Engineer: Which surface of the target does this nanobody cover? The target is excinuclease ABC subunit A from Stenotrophobium rhamnosiphilum, or possibly one domain of it.

Target sequence: MHFPVADAAGTVDAKAKLDGSVKFYWGDQKHPKVSKTLGTDQTNKKTNAFNKGDKEACEWAWLSAMITMQNRAKQLGADAIINLQSIYQNQDFVSATEYECGVGTFTGGVALRGEFVKL

Starting nanobody: QVKLEESGGGLVQAGRSLRLSCAASEHLSRIEYMGWFRQAPGKERESVAVIVIDSGSTSYADSVKGRFTISRDNAKKTLYLQMNSLKPEDTAVYYCAAQRKEELFDASWGQGTQVTVSS

Here is the predicted structure of the unmutated complex.
């Protein structure tokens, strides 16, 4: 399933947890010139989907993954994560506006990969 | 693959009780979630109750809250559903499902047991 990044980022919880100290650039979205590459990383996260709509479960899984990536970026001293993309089931999904989420019997899941950079 | 076998279904009058059992082929320590699902004729399968095996935390569909109780017995490798105050609307095939800790979204399913509630 695919959902808008803007909807996930626009929730009250996302705005509280993603503090703006690290910029996120999805897919081929244009970004400032990179001065230094600090590494690539990936994460996968799942959350309980019981009694949630697919979109809500996916937004929670997305936020969990983004918090992990933000914390890693802070540890590396990165200004941004570029080429951020979905890698759900080890299949690349590259979009400037959407992310991929799997919804199973018990869980919604998001898997992300990105490059940590200084701009 | 975990094998799951449901039992305890049958025909019962409204207002009465049934207890469903689900026997697992392996120790529950390898399982993260177990749950009960049901499907009435001509309807989509719906979640009824879920338990997080390690914590014992439970969640219920609104339609069964206060009437149904999910539980497990680790020593017997068995999941239970106590169904009290049964209604004709509870008539369905009931399925047990389990998701192992290493799985993102795949689940194993039992073959189902029929519950029929007469008015």
């Amino acid at each position: 399933m695919h959902f808008p990044v803007a909807d996930a980022a626009g929730t009250v919880d996302a705005k509280a947890k993603l503090d703006g100290s690290v910029k996120f650039y999805w897919g081929d979205q244009k970004h400032p010139k990179v001065s230094k590459t600090l590494g690539t990383d990936q994460t996968n996260k799942k959350t309980n989907a019981f009694n949630k709509g697919d979109k809500e479960a996916c937004e929670w899984a997305w936020l969990s993954a983004m918090i992990t990536m933000q914390n890693r970026a802070k540890q590396l001293g990165a200004d941004a994560i570029i080429n951020l993309q979905s890698i759900y089931q080890n299949q690349d999904f590259v979009s400037a506006t959407e992310y991929e989420c799997g919804v199973g019997t018990f869980t919604g899941g998001v898997a992300l990969r990105g490059e940590f950079v200084k701009l | 693959q975990v094998k799951l076998e449901e039992s305890g279904g049958g025909l019962v009058q409204a207002g009465r009780s049934l207890r469903l059992s689900c026997a697992a082929s392996e120790h529950l320590s390898r399982i993260e979630y177990m749950g009960w699902f049901r499907q009435a004729p001509g309807k989509e399968r719906e979640s009824v109750a879920v338990i997080v095996i390690d914590s014992g935390s439970t969640s219920y569909a609104d339609s069964v809250k206060g009437r149904f109780t999910i539980s497990r017995d680790n020593a017997k490798k068995t999941l239970y559903l106590q169904m009290n105050s049964l209604k004709p609307e509870d008539t369905a095939v009931y399925y047990c499902a389990a998701q192992r800790k290493e799985e993102l979204f795949d689940a194993s399913w039992g073959q189902g047991t029929q519950v029929t509630v007469s008015s």

Analyst: It covers the target's loop from G104 to F106, the adjoining strands and the nearby loop residues F50 and Y88. The binder's Y33, F37, V50, A97, Q99 and A107 surround target F106, and its E32 forms a salt bridge with target K46. Numbering is sequential along each chain, not an antibody scheme. All structures and binding outcomes here are computed, not measured.

Engineer: Take the starting design as the template. True or false: G35K is predicted to outperform it.

Analyst: False, it underperforms. G35 in CDR1 only grazes target F106, and with lysine the complex can't be modelled reliably. A long, charged side chain probably finds no room there.

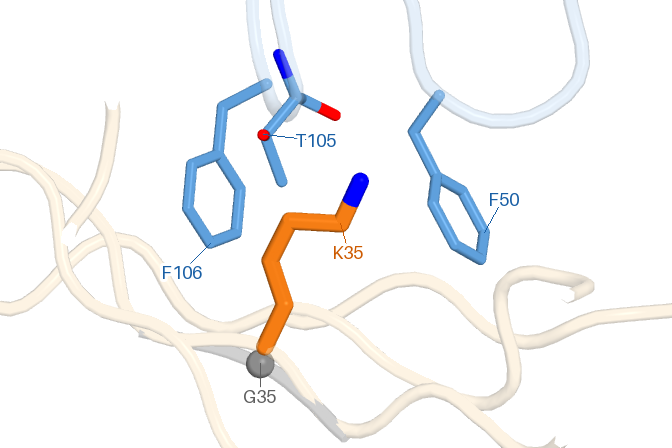
G35K overlaid on the template's pose near target F50, T105 and F106, with the old side chain gray, the new one orange and target residues blue. These views use one predicted model apiece and draw its polar contacts as dashes; the text counts only contacts that most of the models share.

Engineer: Compare Q99Y with the template: which is predicted to bind more tightly?

Analyst: The template. Q99 in CDR3 lies against target F106, while the tyrosine variant has no dependable placement. Its rigid ring may not fit where glutamine can bend.

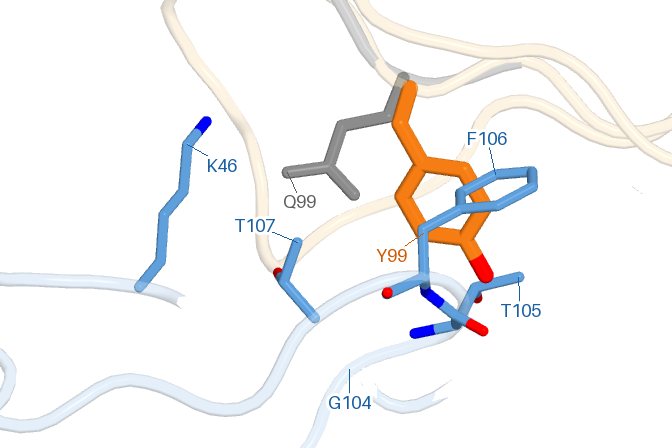
Q99Y overlaid on the template's pose near target K46 and G104 through T107.

Engineer: So if I introduce S59T, does predicted binding go down?

Analyst: No, it holds steady. Serine and threonine at this CDR2 position both rest against target F50, so the extra methyl seems to add little.

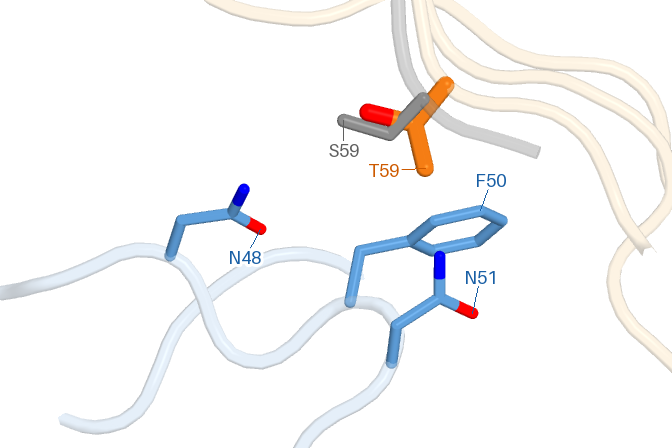
S59T beside target N48, F50 and N51.

Engineer: Would G35R be expected to bind better or worse than the template?

Analyst: Worse. Glycine's light contact with target F106 gives way to an uncertain binding mode. Like lysine, arginine brings bulk and charge next to an aromatic ring that is already surrounded.

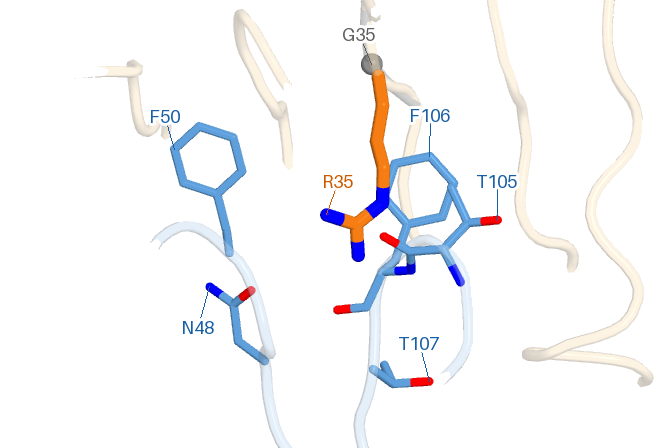
G35R overlaid on the template's pose near target N48, F50 and T105 through T107.

Engineer: Say we put in G35T. Predicted gain, loss or no real change?

Analyst: Loss. Threonine is small and neutral, yet this variant also lacks a trustworthy placement. Charge alone therefore can't explain the pattern, and space beside target F106 looks scarce.

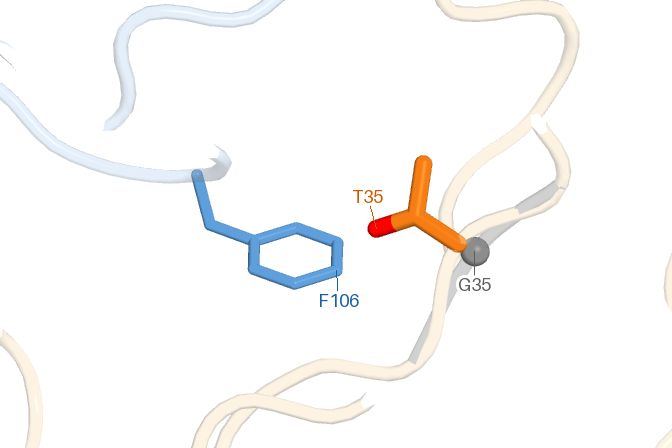
G35T overlaid on the template's pose near target F106.

Engineer: With Y33E, does the modelled binder become less sticky?

Analyst: Yes, less sticky. Y33 in CDR1 presses against target F106 and T107, and with glutamate the docking becomes uncertain. A carboxylate is probably a poor substitute for a flat ring on that surface.

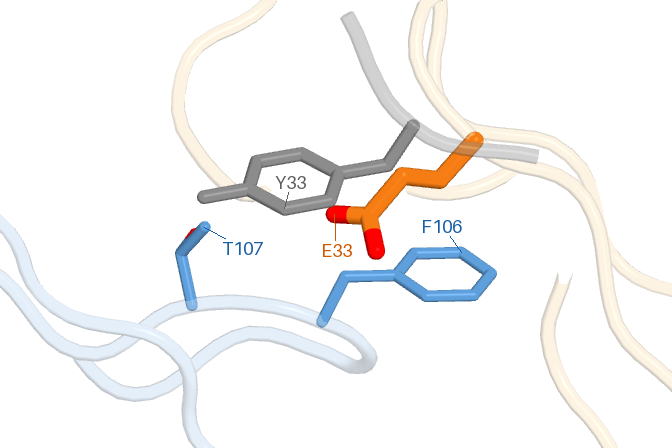
Y33E beside target F106 and T107.

Engineer: True or false: G35L is predicted to beat the template.

Analyst: False, it falls short. Leucine should suit target F106 chemically, but no convincing complex emerges. With charged, polar and hydrophobic replacements all losing, glycine's tiny size or backbone freedom is probably what matters.

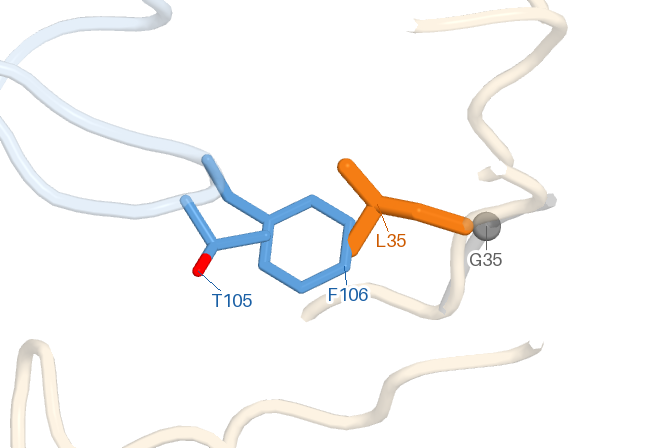
G35L overlaid on the template's pose near target T105 and F106.

Engineer: Which has the tighter predicted binding, L104Y or the template?

Analyst: Neither, they look equivalent. Both side chains at this CDR3 position touch target N44, and the backbone hydrogen bond to target T107 persists. Tyrosine adds a hydrogen bond to N44, which may merely replace bonds to water.

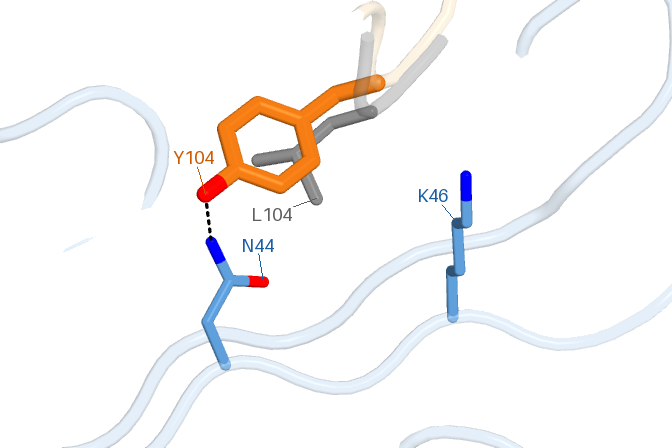
L104Y beside target N44 and K46.

Engineer: If I introduce M34I, does computed binding drop?

Analyst: No, it stays level. Methionine and isoleucine only brush target F106. This CDR1 side chain probably faces the nanobody's core, where either hydrophobic residue can serve.

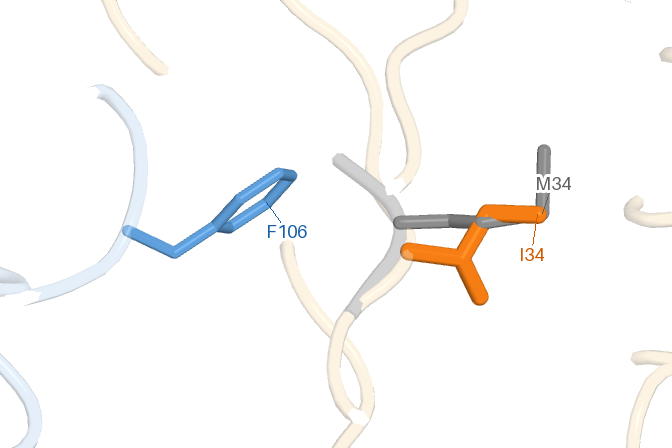
M34I beside target F106.

Engineer: Is Q99P predicted to bind better or worse than the template?

Analyst: Worse. Glutamine lies along target F106, whereas the proline variant can't be placed with confidence. Proline shortens the side chain and constrains the backbone, so, as with tyrosine, lost flexibility may be the cost.

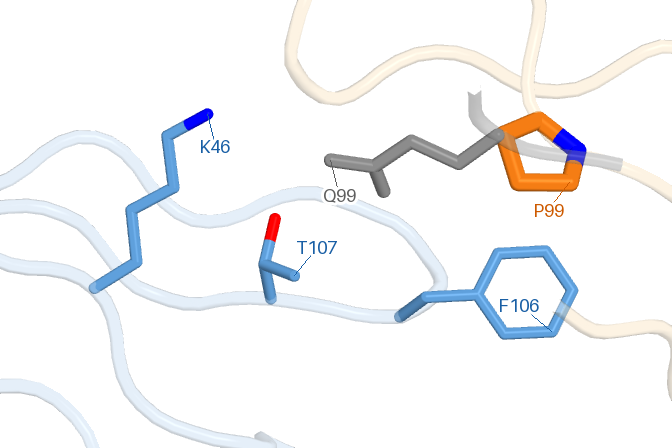
Q99P beside target K46, F106 and T107.

Engineer: Say we make S59P. Gain, loss or no real change in the prediction?

Analyst: No real change. Proline keeps serine's contact with target F50, suggesting that the hydroxyl is dispensable.

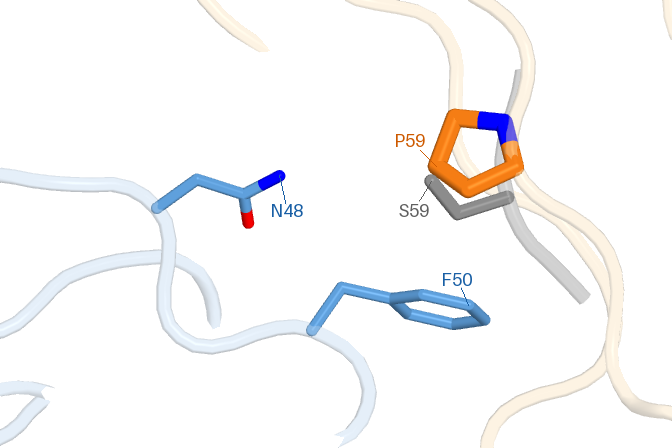
S59P beside target N48 and F50.

Engineer: Does E103D make the binder less sticky in the model?

Analyst: No, about equally sticky. E103 in CDR3 makes a backbone hydrogen bond to target K46, while the shorter aspartate has no lasting contact with the target. The contacts don't explain why that loss costs so little.

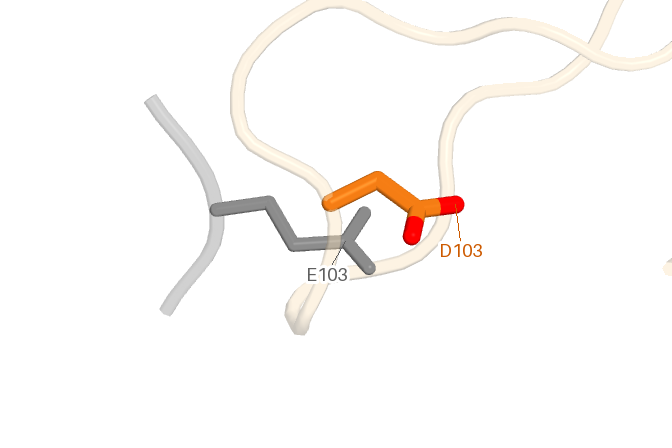
E103D, with no target residue close enough to draw.

Engineer: True or false: A98M is expected to outperform the template.

Analyst: False, they tie. Alanine and methionine at this CDR3 position both just skim target F106. The binder's Y33 gains contact with target N48, without evident benefit.

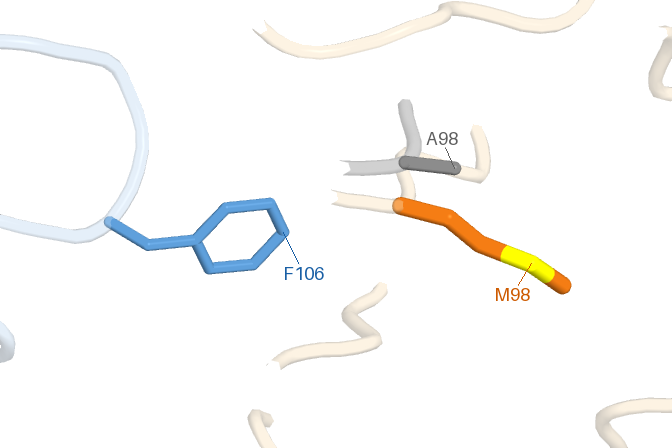
A98M beside target F106.

Engineer: Between S59A and the template, which should bind more tightly by prediction?

Analyst: Neither. Alanine meets target F50 as serine, threonine and proline do, so this spot seems to accept a range of small side chains.

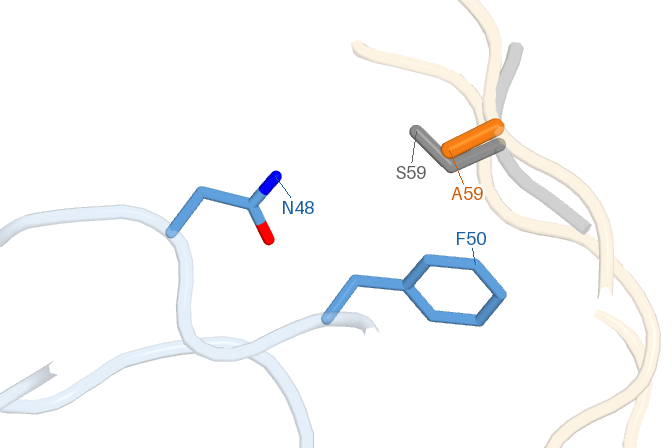
S59A beside target N48 and F50.

Engineer: And if I introduce A98V, does modelled binding go down?

Analyst: No, it holds. Valine, like alanine, has only a glancing contact with target F106. Since methionine is tolerated too, this side chain probably points away from the interface.

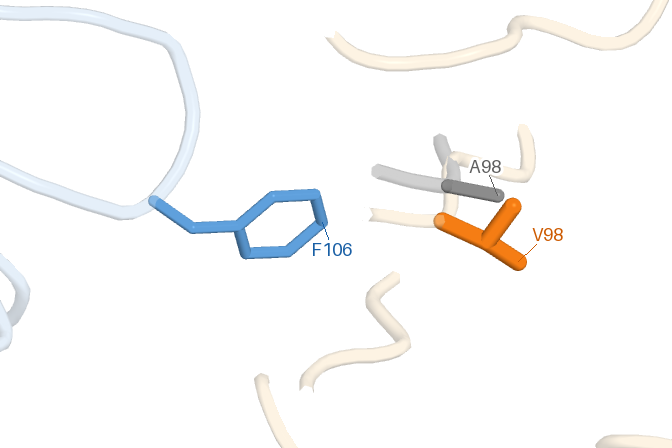
A98V beside target F106.

Engineer: Would A97I be predicted to bind better or worse than the template?

Analyst: Worse. A97 in CDR3 sits directly against target F106, and isoleucine leaves the complex poorly defined. Its branched bulk probably takes space that the target's ring needs.

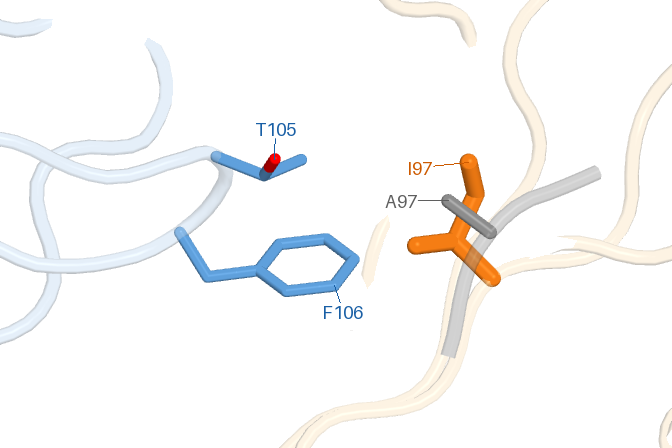
A97I beside target T105 and F106.

Engineer: Say we build in F105I. Predicted gain, loss or no real change?

Analyst: A large gain, and this variant becomes the template. The binder's F105 in CDR3 leans on target Y88 and G104. Isoleucine gives up Y88, keeps G104 and reaches target G102 and G108. Elsewhere, binder L104 picks up target G109, and binder Y33 meets target N48. Glycines leave the target's backbone exposed, and a smaller aliphatic side chain probably lets CDR3 settle closer to it.

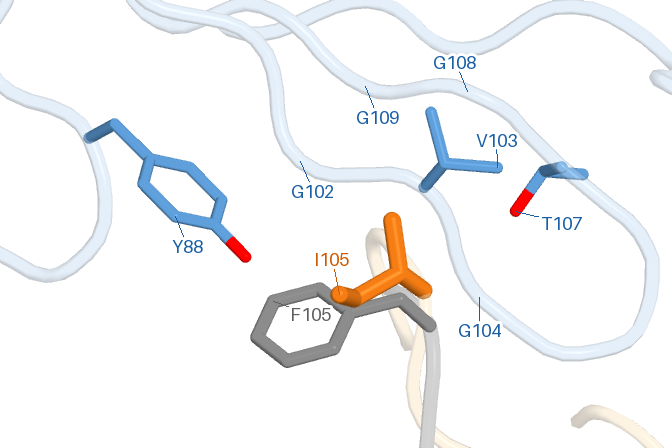
F105I beside target Y88, G102 through G104 and T107 through G109.

Engineer: With I105V on that template, is the binder predicted to become less sticky?

Analyst: No, it becomes stickier, and the mutation carries forward into the template. Valine keeps target G102, regains Y88 and lets go of G104 and G108. Dropping one carbon may give an easier fit on this shallow patch, though the contacts alone don't settle the reason.

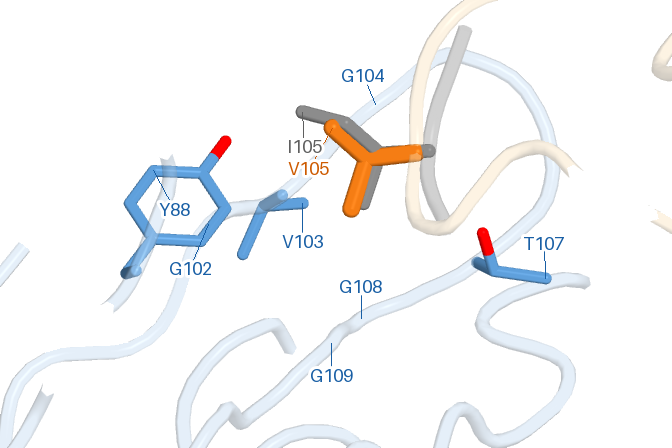
I105V beside target Y88, G102 through G104 and T107 through G109.

Engineer: True or false: Y33W is predicted to outperform the current template.

Analyst: False, it does far worse. Y33 now touches target N48, F106 and T107, and tryptophan yields no credible binding arrangement. Given the glutamate result, the site seems to need a ring of about tyrosine's size, with aromatic character alone not enough.

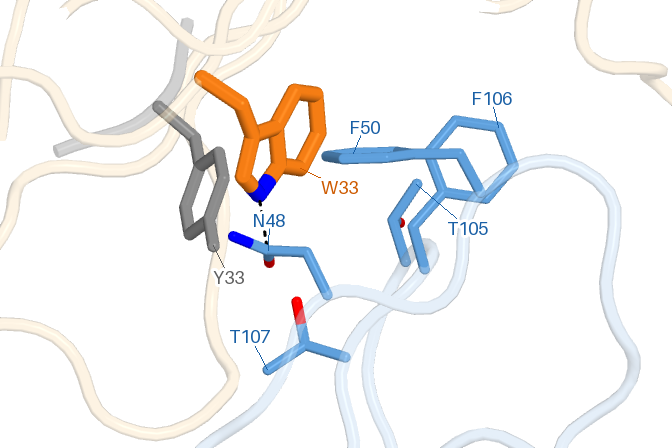
Y33W beside target N48, F50 and T105 through T107.

Engineer: Which design is best overall?

Analyst: The one with valine at binder position 105. It differs from the start only by F105V, has much stronger predicted binding, and its interface is modelled with confidence.

Final nanobody: QVKLEESGGGLVQAGRSLRLSCAASEHLSRIEYMGWFRQAPGKERESVAVIVIDSGSTSYADSVKGRFTISRDNAKKTLYLQMNSLKPEDTAVYYCAAQRKEELVDASWGQGTQVTVSS

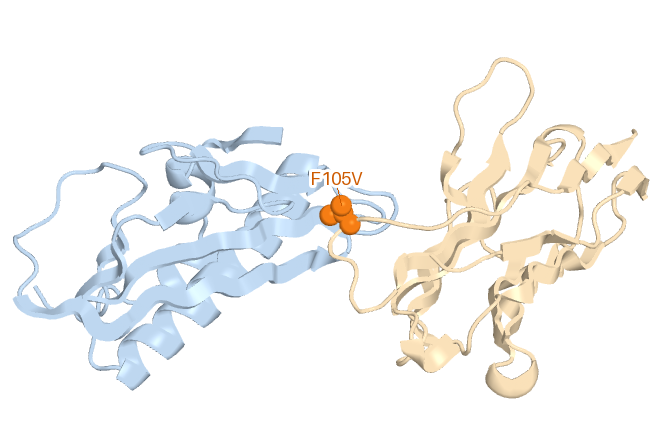
The final complex, with the target pale blue, the binder pale orange and the side chain that differs from the start as orange spheres.

Engineer: So what does this target want from a binder?

Analyst: The predictions favor a close fit around target F106, supplied by the binder's Y33, F37, V50, A97, Q99 and A107, with W109 against target T105. Among the residues tried, they prefer tyrosine at binder position 33, glycine at 35, alanine at 97 and flexible glutamine at 99, which in the final model also hydrogen bonds to target T107.

They also favor a small, branched hydrophobic residue at binder position 105, facing target Y88 and G102, with valine ahead of isoleucine and phenylalanine last. Beside it, binder L104 spreads over target N44, K45, K46, Y88 and G109 and makes a backbone hydrogen bond to T107. Target K46 is held by the salt bridge from binder E32 and by backbone hydrogen bonds from K101 and E103.

Binder positions 34, 59, 98, 103 and 104 tolerate the replacements tried, with no predicted gain. What the predictions disfavor is added bulk at 35 or 97, a ring at 99, and an acid or a larger aromatic at 33, all of which border target F106.